The target is a STAS/SEC14 domain-containing protein from Chloroflexota.

Target sequence: MDRIRFEDYKGKKVLIEDFSQMRPGPEFLALIAAAQKMIASQPQKSVLAVLDATGASFNNEILAAMKDFTKANTPYVKAAAVTGINGLLQVALSSISKFSGRSFNAFPTREAALDWLVQQ

Starting nanobody sequence: EVQLVESGGGLVQPGRSLTLSCAASGSSVSDNPMGWYRQAPGKQRELVAAIFEDEIIYADSVKGRFTISRDNAKNSIYLQMNSLRPEDTALYYCARYDPDKPGTYYWGQGTQVTVSS

A model of the two together, with the target as the first chain:
Amino acid sequence: MDRIRFEDYKGKKVLIEDFSQMRPGPEFLALIAAAQKMIASQPQKSVLAVLDATGASFNNEILAAMKDFTKANTPYVKAAAVTGINGLLQVALSSISKFSGRSFNAFPTREAALDWLVQQ
Amino acid sequence: EVQLVESGGGLVQPGRSLTLSCAASGSSVSDNPMGWYRQAPGKQRELVAAIFEDEIIYADSVKGRFTISRDNAKNSIYLQMNSLRPEDTALYYCARYDPDKPGTYYWGQGTQVTVSS
């Protein structure tokens, strides 16, 4: 199953961004690039996205890439939810939000995030 | 290899202050999120405060009383704990991500803070 994919959820098209269990390195950077490419192929203000960061590890290189990614995809995203944000990831999310000017809605599970997304 | 060493704990009376220190080696305290956790007897380990770049977060129970800070030259983070209460009694740990084992942290050995009359 591709980590970056569109799915139908309760009649809405949603983008799954599965960053779960990723660690810093070239694979994580390539995944971020793949997500950006897929989002940029969509109409402006059309993408409903959930990012799953469960068990992911960030360093300054990944955080910088995530900041750039978030800022670059902003014109395409209608709504974004995140899951797997606990512990130290909370401050990383705050840093990304400040840099990009984006607010993120964090949820305890992917299902809760998806339920919220389809109401947007 | 990353090592984290906490210090500064002790026994204090309610209302008093302590400063905890966490000295890091094997990685920079500025290249990833760093934080303080605590674990009281019989309770789960909980996040107290975290810092990365210019962003800081606190647990609701410590907001306005505790201050996290970072000194890059000493490769250390600190927790200034003011207006201590008996419910702050816990083993306090410094933490950061283990970049080689997703979903896990490097932890220090912990430093005990006991707030008692």

Every structure and binding outcome here is a computed prediction; nothing has been measured.

## Design 1

Q: The binder's Gly35 (CDR1) grazes target Leu88, and its Ile57 (CDR2) rests against target Gln90 and Val91. Its Tyr97 (CDR3) meets target Ser57, Leu88 and Leu89, hydrogen-bonding to Leu89's backbone. What do Gly35Gln, Ile57Leu and Tyr97Trp do together?

A: The design is predicted to bind far worse than the start, which remains the running best. No reliable binding arrangement emerges, so contacts cannot identify the cause.

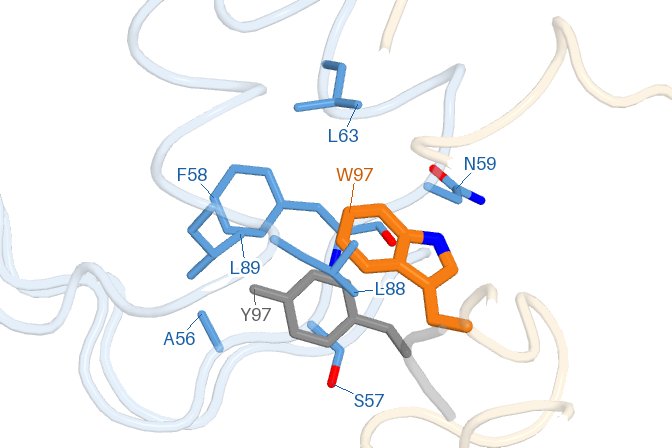
Tyr97Trp is shown with the old side chain gray, the new one orange, and target residues including Ser57, Leu88 and Leu89 blue. Dashes in these pictures mark polar contacts in a single prediction; the text counts only contacts that most of the models share.

## Design 2

Q: In CDR2, Ile51 brushes target Val91, while Phe52 lies against target Asn60, Leu63 and Val91. How do Ile51Met and Phe52Val fare?

A: Predicted binding is worse. Met51 stays marginal, and Val52 keeps target Leu63 and Val91 but loses Asn60. Valine probably covers less surface than the ring, though neither substitution is tested alone.

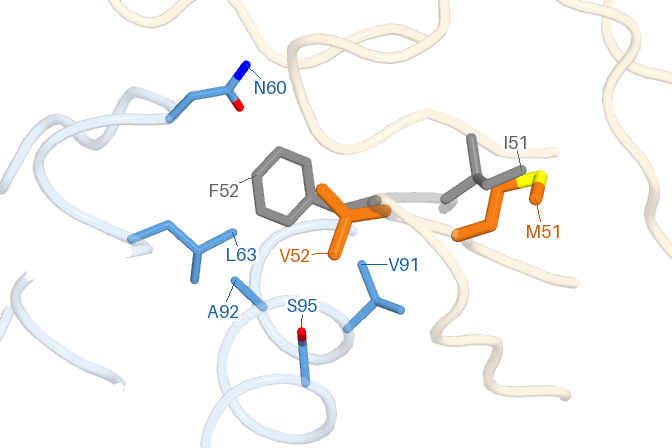
Phe52Val and Ile51Met appear with target Asn60, Leu63 and Val91.

## Design 3

Q: Pro33 (CDR1) sits against target Leu88. Glu55 (CDR2) touches target Ser95, hydrogen-bonds to Ser94 and forms a salt bridge with Lys98. What about Pro33Trp with Glu55Tyr?

A: This pair is predicted to bind far worse and cannot be placed reliably. Added bulk or the missing negative charge could be responsible.

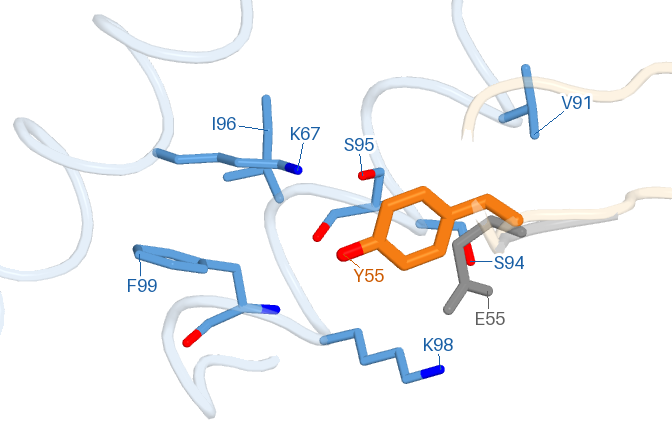
Glu55Tyr is laid onto the earlier pose beside target Ser94, Ser95 and Lys98.

## Design 4

Q: Ala50 (CDR2) contacts target Val91, and the binder's Tyr97 meets target Ser57, Leu88 and Leu89. What follows from Ala50Lys and Tyr97Gln?

A: Modelled binding is far worse. Lys50 adds hydrogen bonds to target Gln90 and the Gly87 backbone. Gln97 bonds to the target's Phe58 backbone but leaves both leucines, and framework Tyr37 loses its bond to target Leu88. The new polar contacts seem poor compensation for putting a charge beside a hydrophobic patch and partly uncovering it.

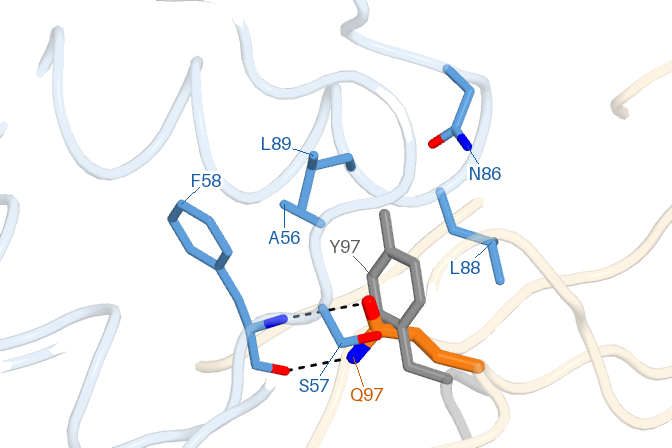
Tyr97Gln appears with target Ser57, Phe58, Leu88 and Leu89.

## Design 5

Q: The binder's Ile57 touches target Gln90 and Val91, and its Tyr97 bonds to the target's Leu89 backbone. How do Ile57Trp and Tyr97Met compare?

A: They are predicted to bind better, and both enter the running best. Trp57 keeps the same partners. Met97 gives up the hydrogen bond but lies against target Ser57, Phe58, Leu88 and Leu89, while binder Asp98 gains a backbone hydrogen bond with target Ser57. A broader ring and a flexible nonpolar chain may fit more closely, but the credit cannot be divided.

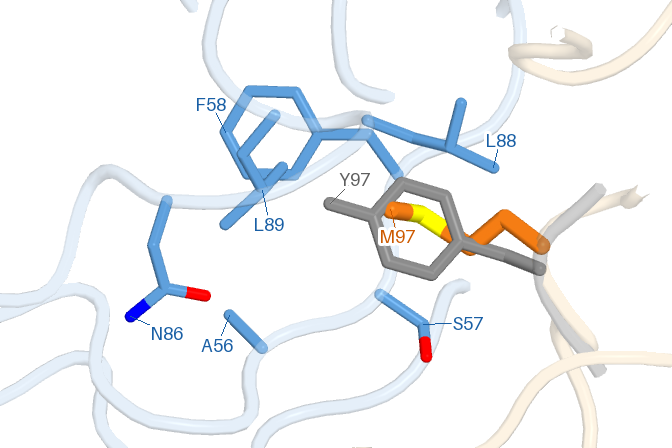
Tyr97Met is drawn among target Ser57, Phe58, Leu88 and Leu89.

## Design 6

Q: Pro102 (CDR3) rests on target Gln21, Met22 and Arg23. What does Pro102Gly do alone?

A: It is predicted to bind worse. Gly102 only skims target Arg23, Gly55 and Ser57. In this setting, proline probably supplies useful contact and loop stiffness.

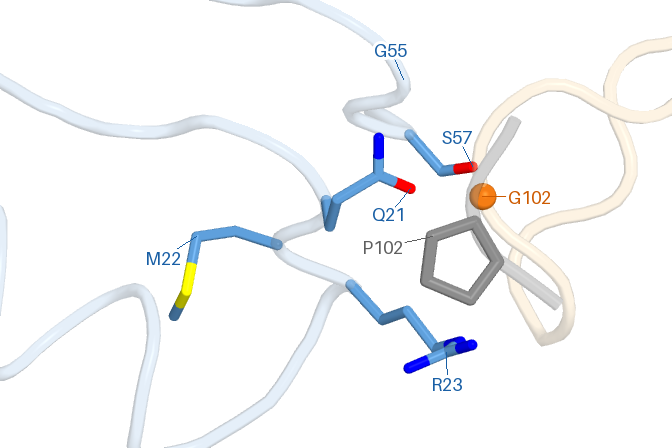
Pro102Gly appears near target Gln21, Met22 and Arg23.

## Design 7

Q: In CDR3, Met97 touches target Ser57, Phe58, Leu88 and Leu89, and Pro99 touches target Pro24. What happens with Met97Tyr and Pro99Leu?

A: Predicted binding is about the same, so neither is kept. Tyr97 bonds to the target's Phe58 backbone, and Leu99 reaches target Asn59 and Asn60. However, binder Asp31, Asn32 and Phe52 lose contacts with those asparagines, so gains and losses may cancel.

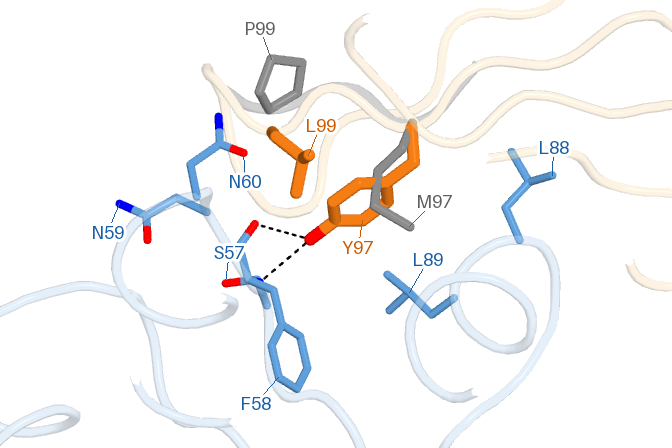
Met97Tyr and Pro99Leu appear near target Phe58, Asn59 and Asn60, with the old binder laid onto the new pose.

## Design 8

Q: Ala95, at the base of CDR3, just reaches target Leu88. How does Ala95Met fare?

A: The prediction is far worse binding. Met95 presses against target Leu88, but binder Tyr37 loses its packing there and binder Tyr105 its hydrogen bond. The longer chain probably crowds a site its neighbours already fill.

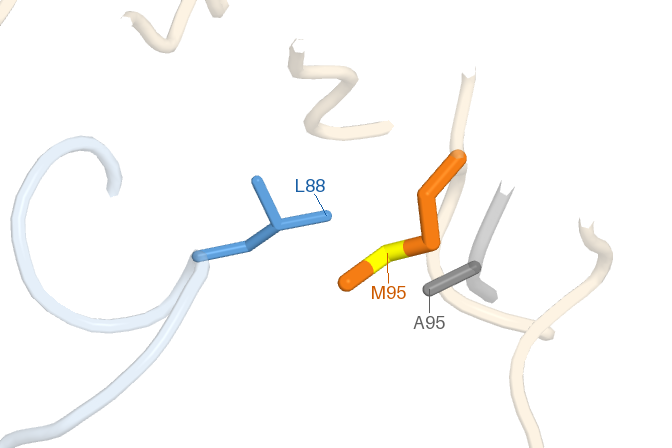
Ala95Met is shown beside target Leu88.

## Design 9

Q: Binder Phe52 contacts target Asn59, Asn60, Leu63, Val91 and Ala92. Binder Glu55 pairs with target Lys98, and binder Met97 covers target Leu88 and Leu89. What do Phe52Tyr, Glu55Tyr and Met97Trp bring?

A: They are predicted to bind far worse, with no dependable pose to inspect. Tyr55 and Trp97 each appear in an earlier design with this outcome, but neither is isolated.

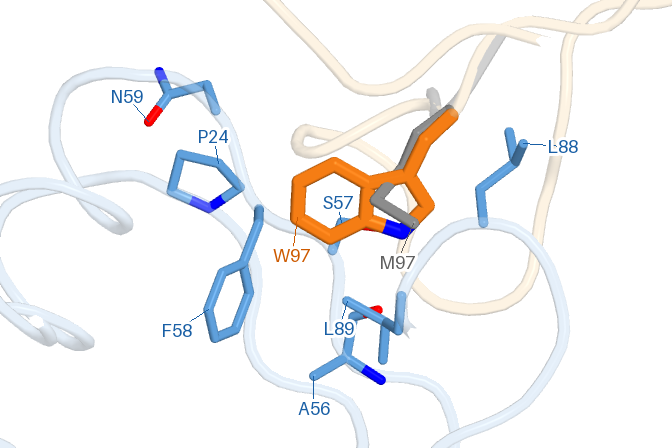
Met97Trp is laid onto the earlier pose near target Phe58, Leu88 and Leu89.

## Design 10

Q: Asp31 (CDR1) shares a backbone-to-backbone hydrogen bond with target Asn60. What does Asp31Asn do?

A: Predicted binding is essentially unchanged, and Asp31 stays. Asn31 keeps that bond and adds packing and another hydrogen bond to target Asn60. Such polar contacts may merely replace bonds to water.

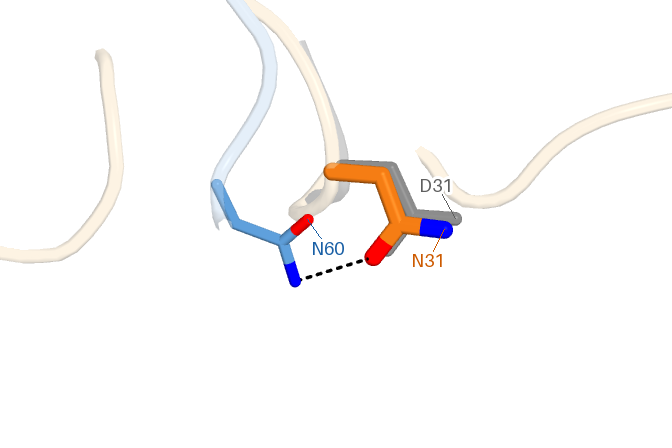
Asp31Asn is drawn with target Asn60.

## Design 11

Q: Asp54 (CDR2) has no stable target partner. Binder Trp57 meets target Gln90 and Val91, and binder Pro102 meets target Gln21 through Arg23. What about Asp54His, Trp57Phe and Pro102Ser?

A: Together they are predicted to bind worse. His54 remains unengaged, Phe57 keeps the same partners, and Ser102 holds only target Gln21, bonding to its backbone. The smaller ring or the reduced loop contact may be the cost.

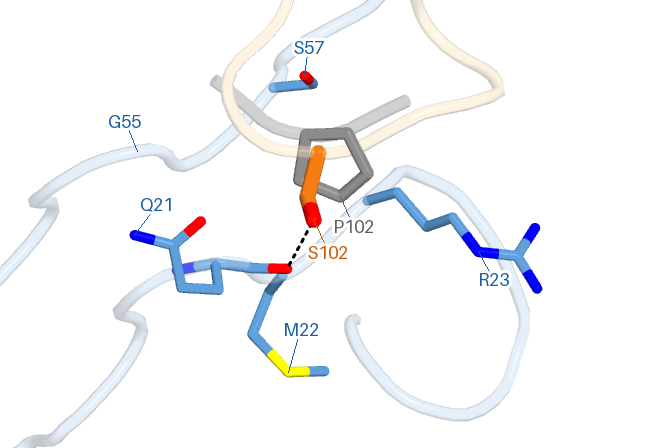
Pro102Ser appears beside target Gln21, Met22 and Arg23.

## Design 12

Q: In CDR3, Met97 still touches target Ser57, Phe58, Leu88 and Leu89, Pro99 touches target Pro24, and Pro102 touches target Gln21 through Arg23. What if Met97Tyr, Pro99Leu and Pro102Gly come together?

A: The combination is predicted to bind better and becomes the running best. Tyr97 bonds to the target's Phe58 backbone while covering Phe58, Leu88 and Leu89. Leu99 lies along target Phe58 through Asn60, forming a backbone-to-backbone bond with Asn60, and Gly102 makes only glancing contacts. Framework Tyr37 regains its bond to target Leu88.

Only Pro102Gly separates this from design 7, so a substitution that is unfavorable alone helps here. Glycine's flexibility may let the altered loop settle against the target's backbone.

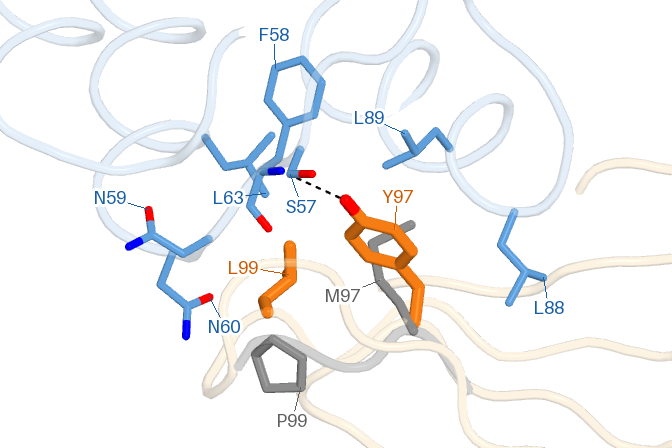
Met97Tyr and Pro99Leu appear with target Phe58, Asn60 and Leu89, with the old binder laid onto the new pose.

## Design 13

Q: Ser28 (CDR1) makes no lasting contact with the target. What does Ser28Pro do?

A: It is predicted to bind better and joins the running best. Pro28 has no stable partner either, so contacts do not explain the gain. Proline might steady CDR1.

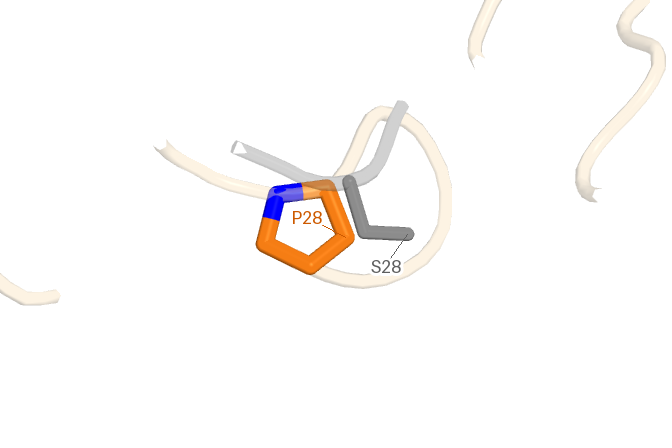
Ser28Pro is shown with no target residue close enough to draw.

## Design 14

Q: Binder Gly35 grazes target Leu88, and Gly103 (CDR3) now bonds backbone to backbone with target Phe58. How do Gly35Asn and Gly103Ile fare?

A: Computed binding is far worse. Asn35 stays marginal, Ile103 loses the backbone bond, and framework Tyr37 and Leu47 let go of target Leu88. Either position may lack room for a side chain.

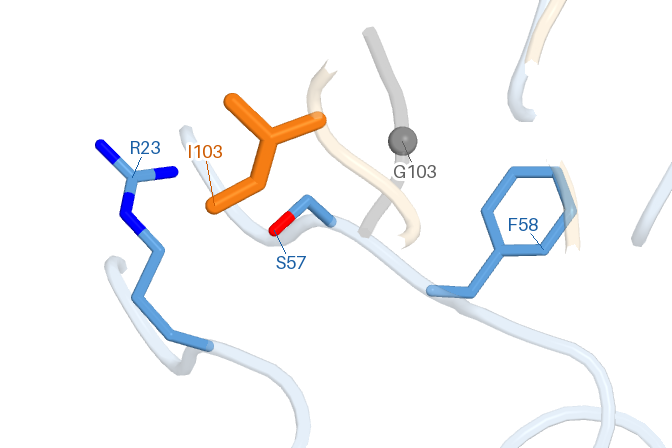
Gly103Ile appears with target Arg23, Ser57 and Phe58.

## Design 15

Q: The binder's Met34 (CDR1) and Ala95 brush target Leu88, while its Leu99 contacts target Asn59 and bonds to Asn60. What follows from Met34Ala, Ala95Phe and Leu99Thr?

A: This design is predicted to bind far worse, and its pose shifts. Ala34 loses contact, and Thr99 retains only target Asn59. Phe95 meets target Leu88 as binder Tyr37 leaves it, which echoes design 8 and suggests crowding, though the other substitutions may contribute.

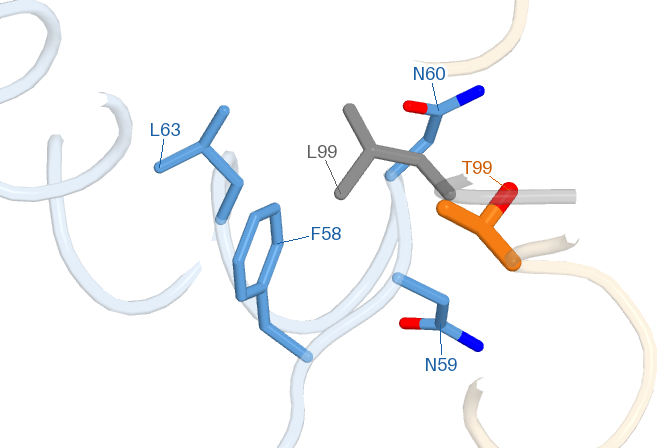
Leu99Thr is drawn near target Phe58, Asn59 and Asn60.

## Design 16

Q: In CDR2, Ile56 skims target Val91 and Trp57 covers target Gln90 and Val91. In CDR3, Leu99 bonds to target Asn60. What do Ile56Lys, Trp57Ile and Leu99Phe do?

A: Worse binding is predicted. Lys56 stays peripheral and Ile57 keeps the same partners. Phe99 reaches target Phe58 and Leu63 but loses the backbone bond to Asn60. That loss, or the smaller side chain at binder position 57, may outweigh the added contact.

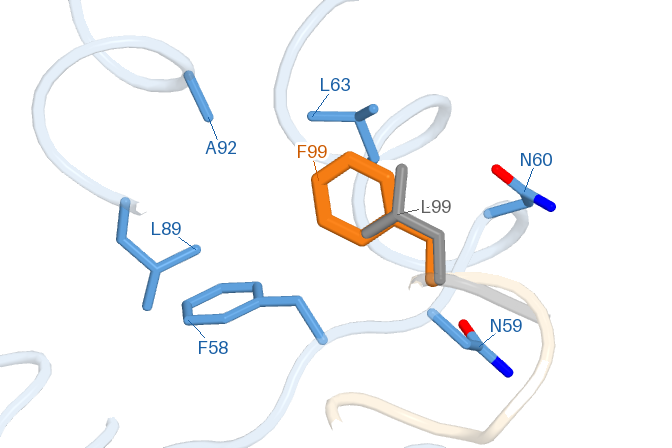
Leu99Phe appears among target Phe58, Asn59, Asn60 and Leu63.

## Design 17

Q: Binder Pro33 now lightly touches target Leu88 and Val91. Binder Glu55 lies against target Ser94 and Ser95 and pairs with Lys98. What about Pro33Met with Glu55Gly?

A: The pair is predicted to bind worse. Met33 engages target Leu88, Leu89, Val91 and Ala92, but binder Tyr105 loses its bond to Leu88. Gly55 offers little contact, and binder positions 54 and 55 both lose salt bridges to target Lys98. The extra hydrophobic contact probably cannot repay these losses.

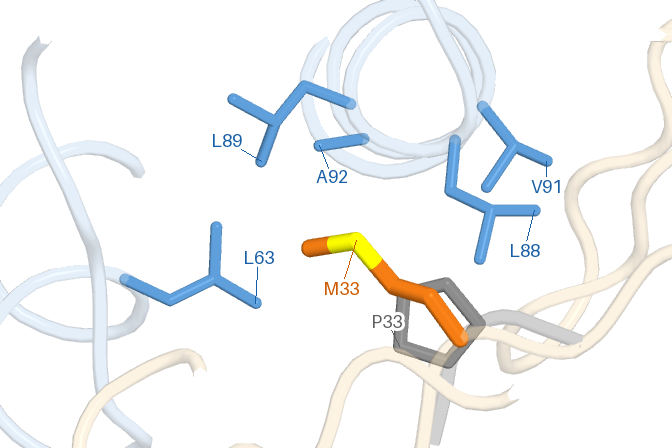
Pro33Met is shown with target Leu88, Leu89, Val91 and Ala92.

## What the predictions favor

Design 13 is the overall best, predicted to bind far better than the start. It carries Ser28Pro, Ile57Trp, Pro99Leu and Pro102Gly, with position 97 back at tyrosine.

Final sequence: EVQLVESGGGLVQPGRSLTLSCAASGSPVSDNPMGWYRQAPGKQRELVAAIFEDEIWYADSVKGRFTISRDNAKNSIYLQMNSLRPEDTALYYCARYDLDKGGTYYWGQGTQVTVSS

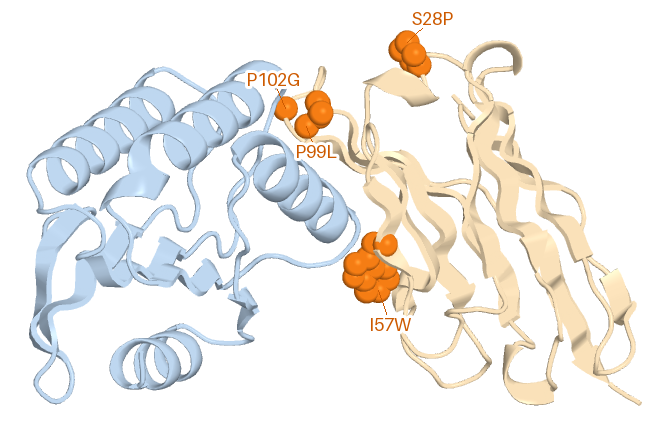
The whole final complex shows the target in pale blue and the binder in pale orange, with side chains that differ from the start as orange spheres.

The predictions favor a binder that surrounds target Leu88 and Leu89 with nonpolar surface while hydrogen-bonding to nearby backbone. Binder Tyr37, Tyr97 and Tyr105 do both, assisted by Leu47, and methionine also serves at position 97. Around target Val91, the favored binder residues are a small Ala50 and aromatic Phe52 and Trp57. Acidic side chains at binder positions 53 to 55 complement target Lys67 and Lys98.

In CDR3, Leu99 and Gly103 pair with the target's backbone at Asn60 and Phe58. Binder Gly102 is favored only alongside Tyr97 and Leu99, and Pro28 helps without a steady contact.

The clearest thing to avoid is bulk at binder position 95. Designs that enlarge Gly35 or Gly103, remove Glu55, put lysine at 50, or put tryptophan or glutamine at 97 are also predicted to bind worse, although those substitutions are seen only in combinations.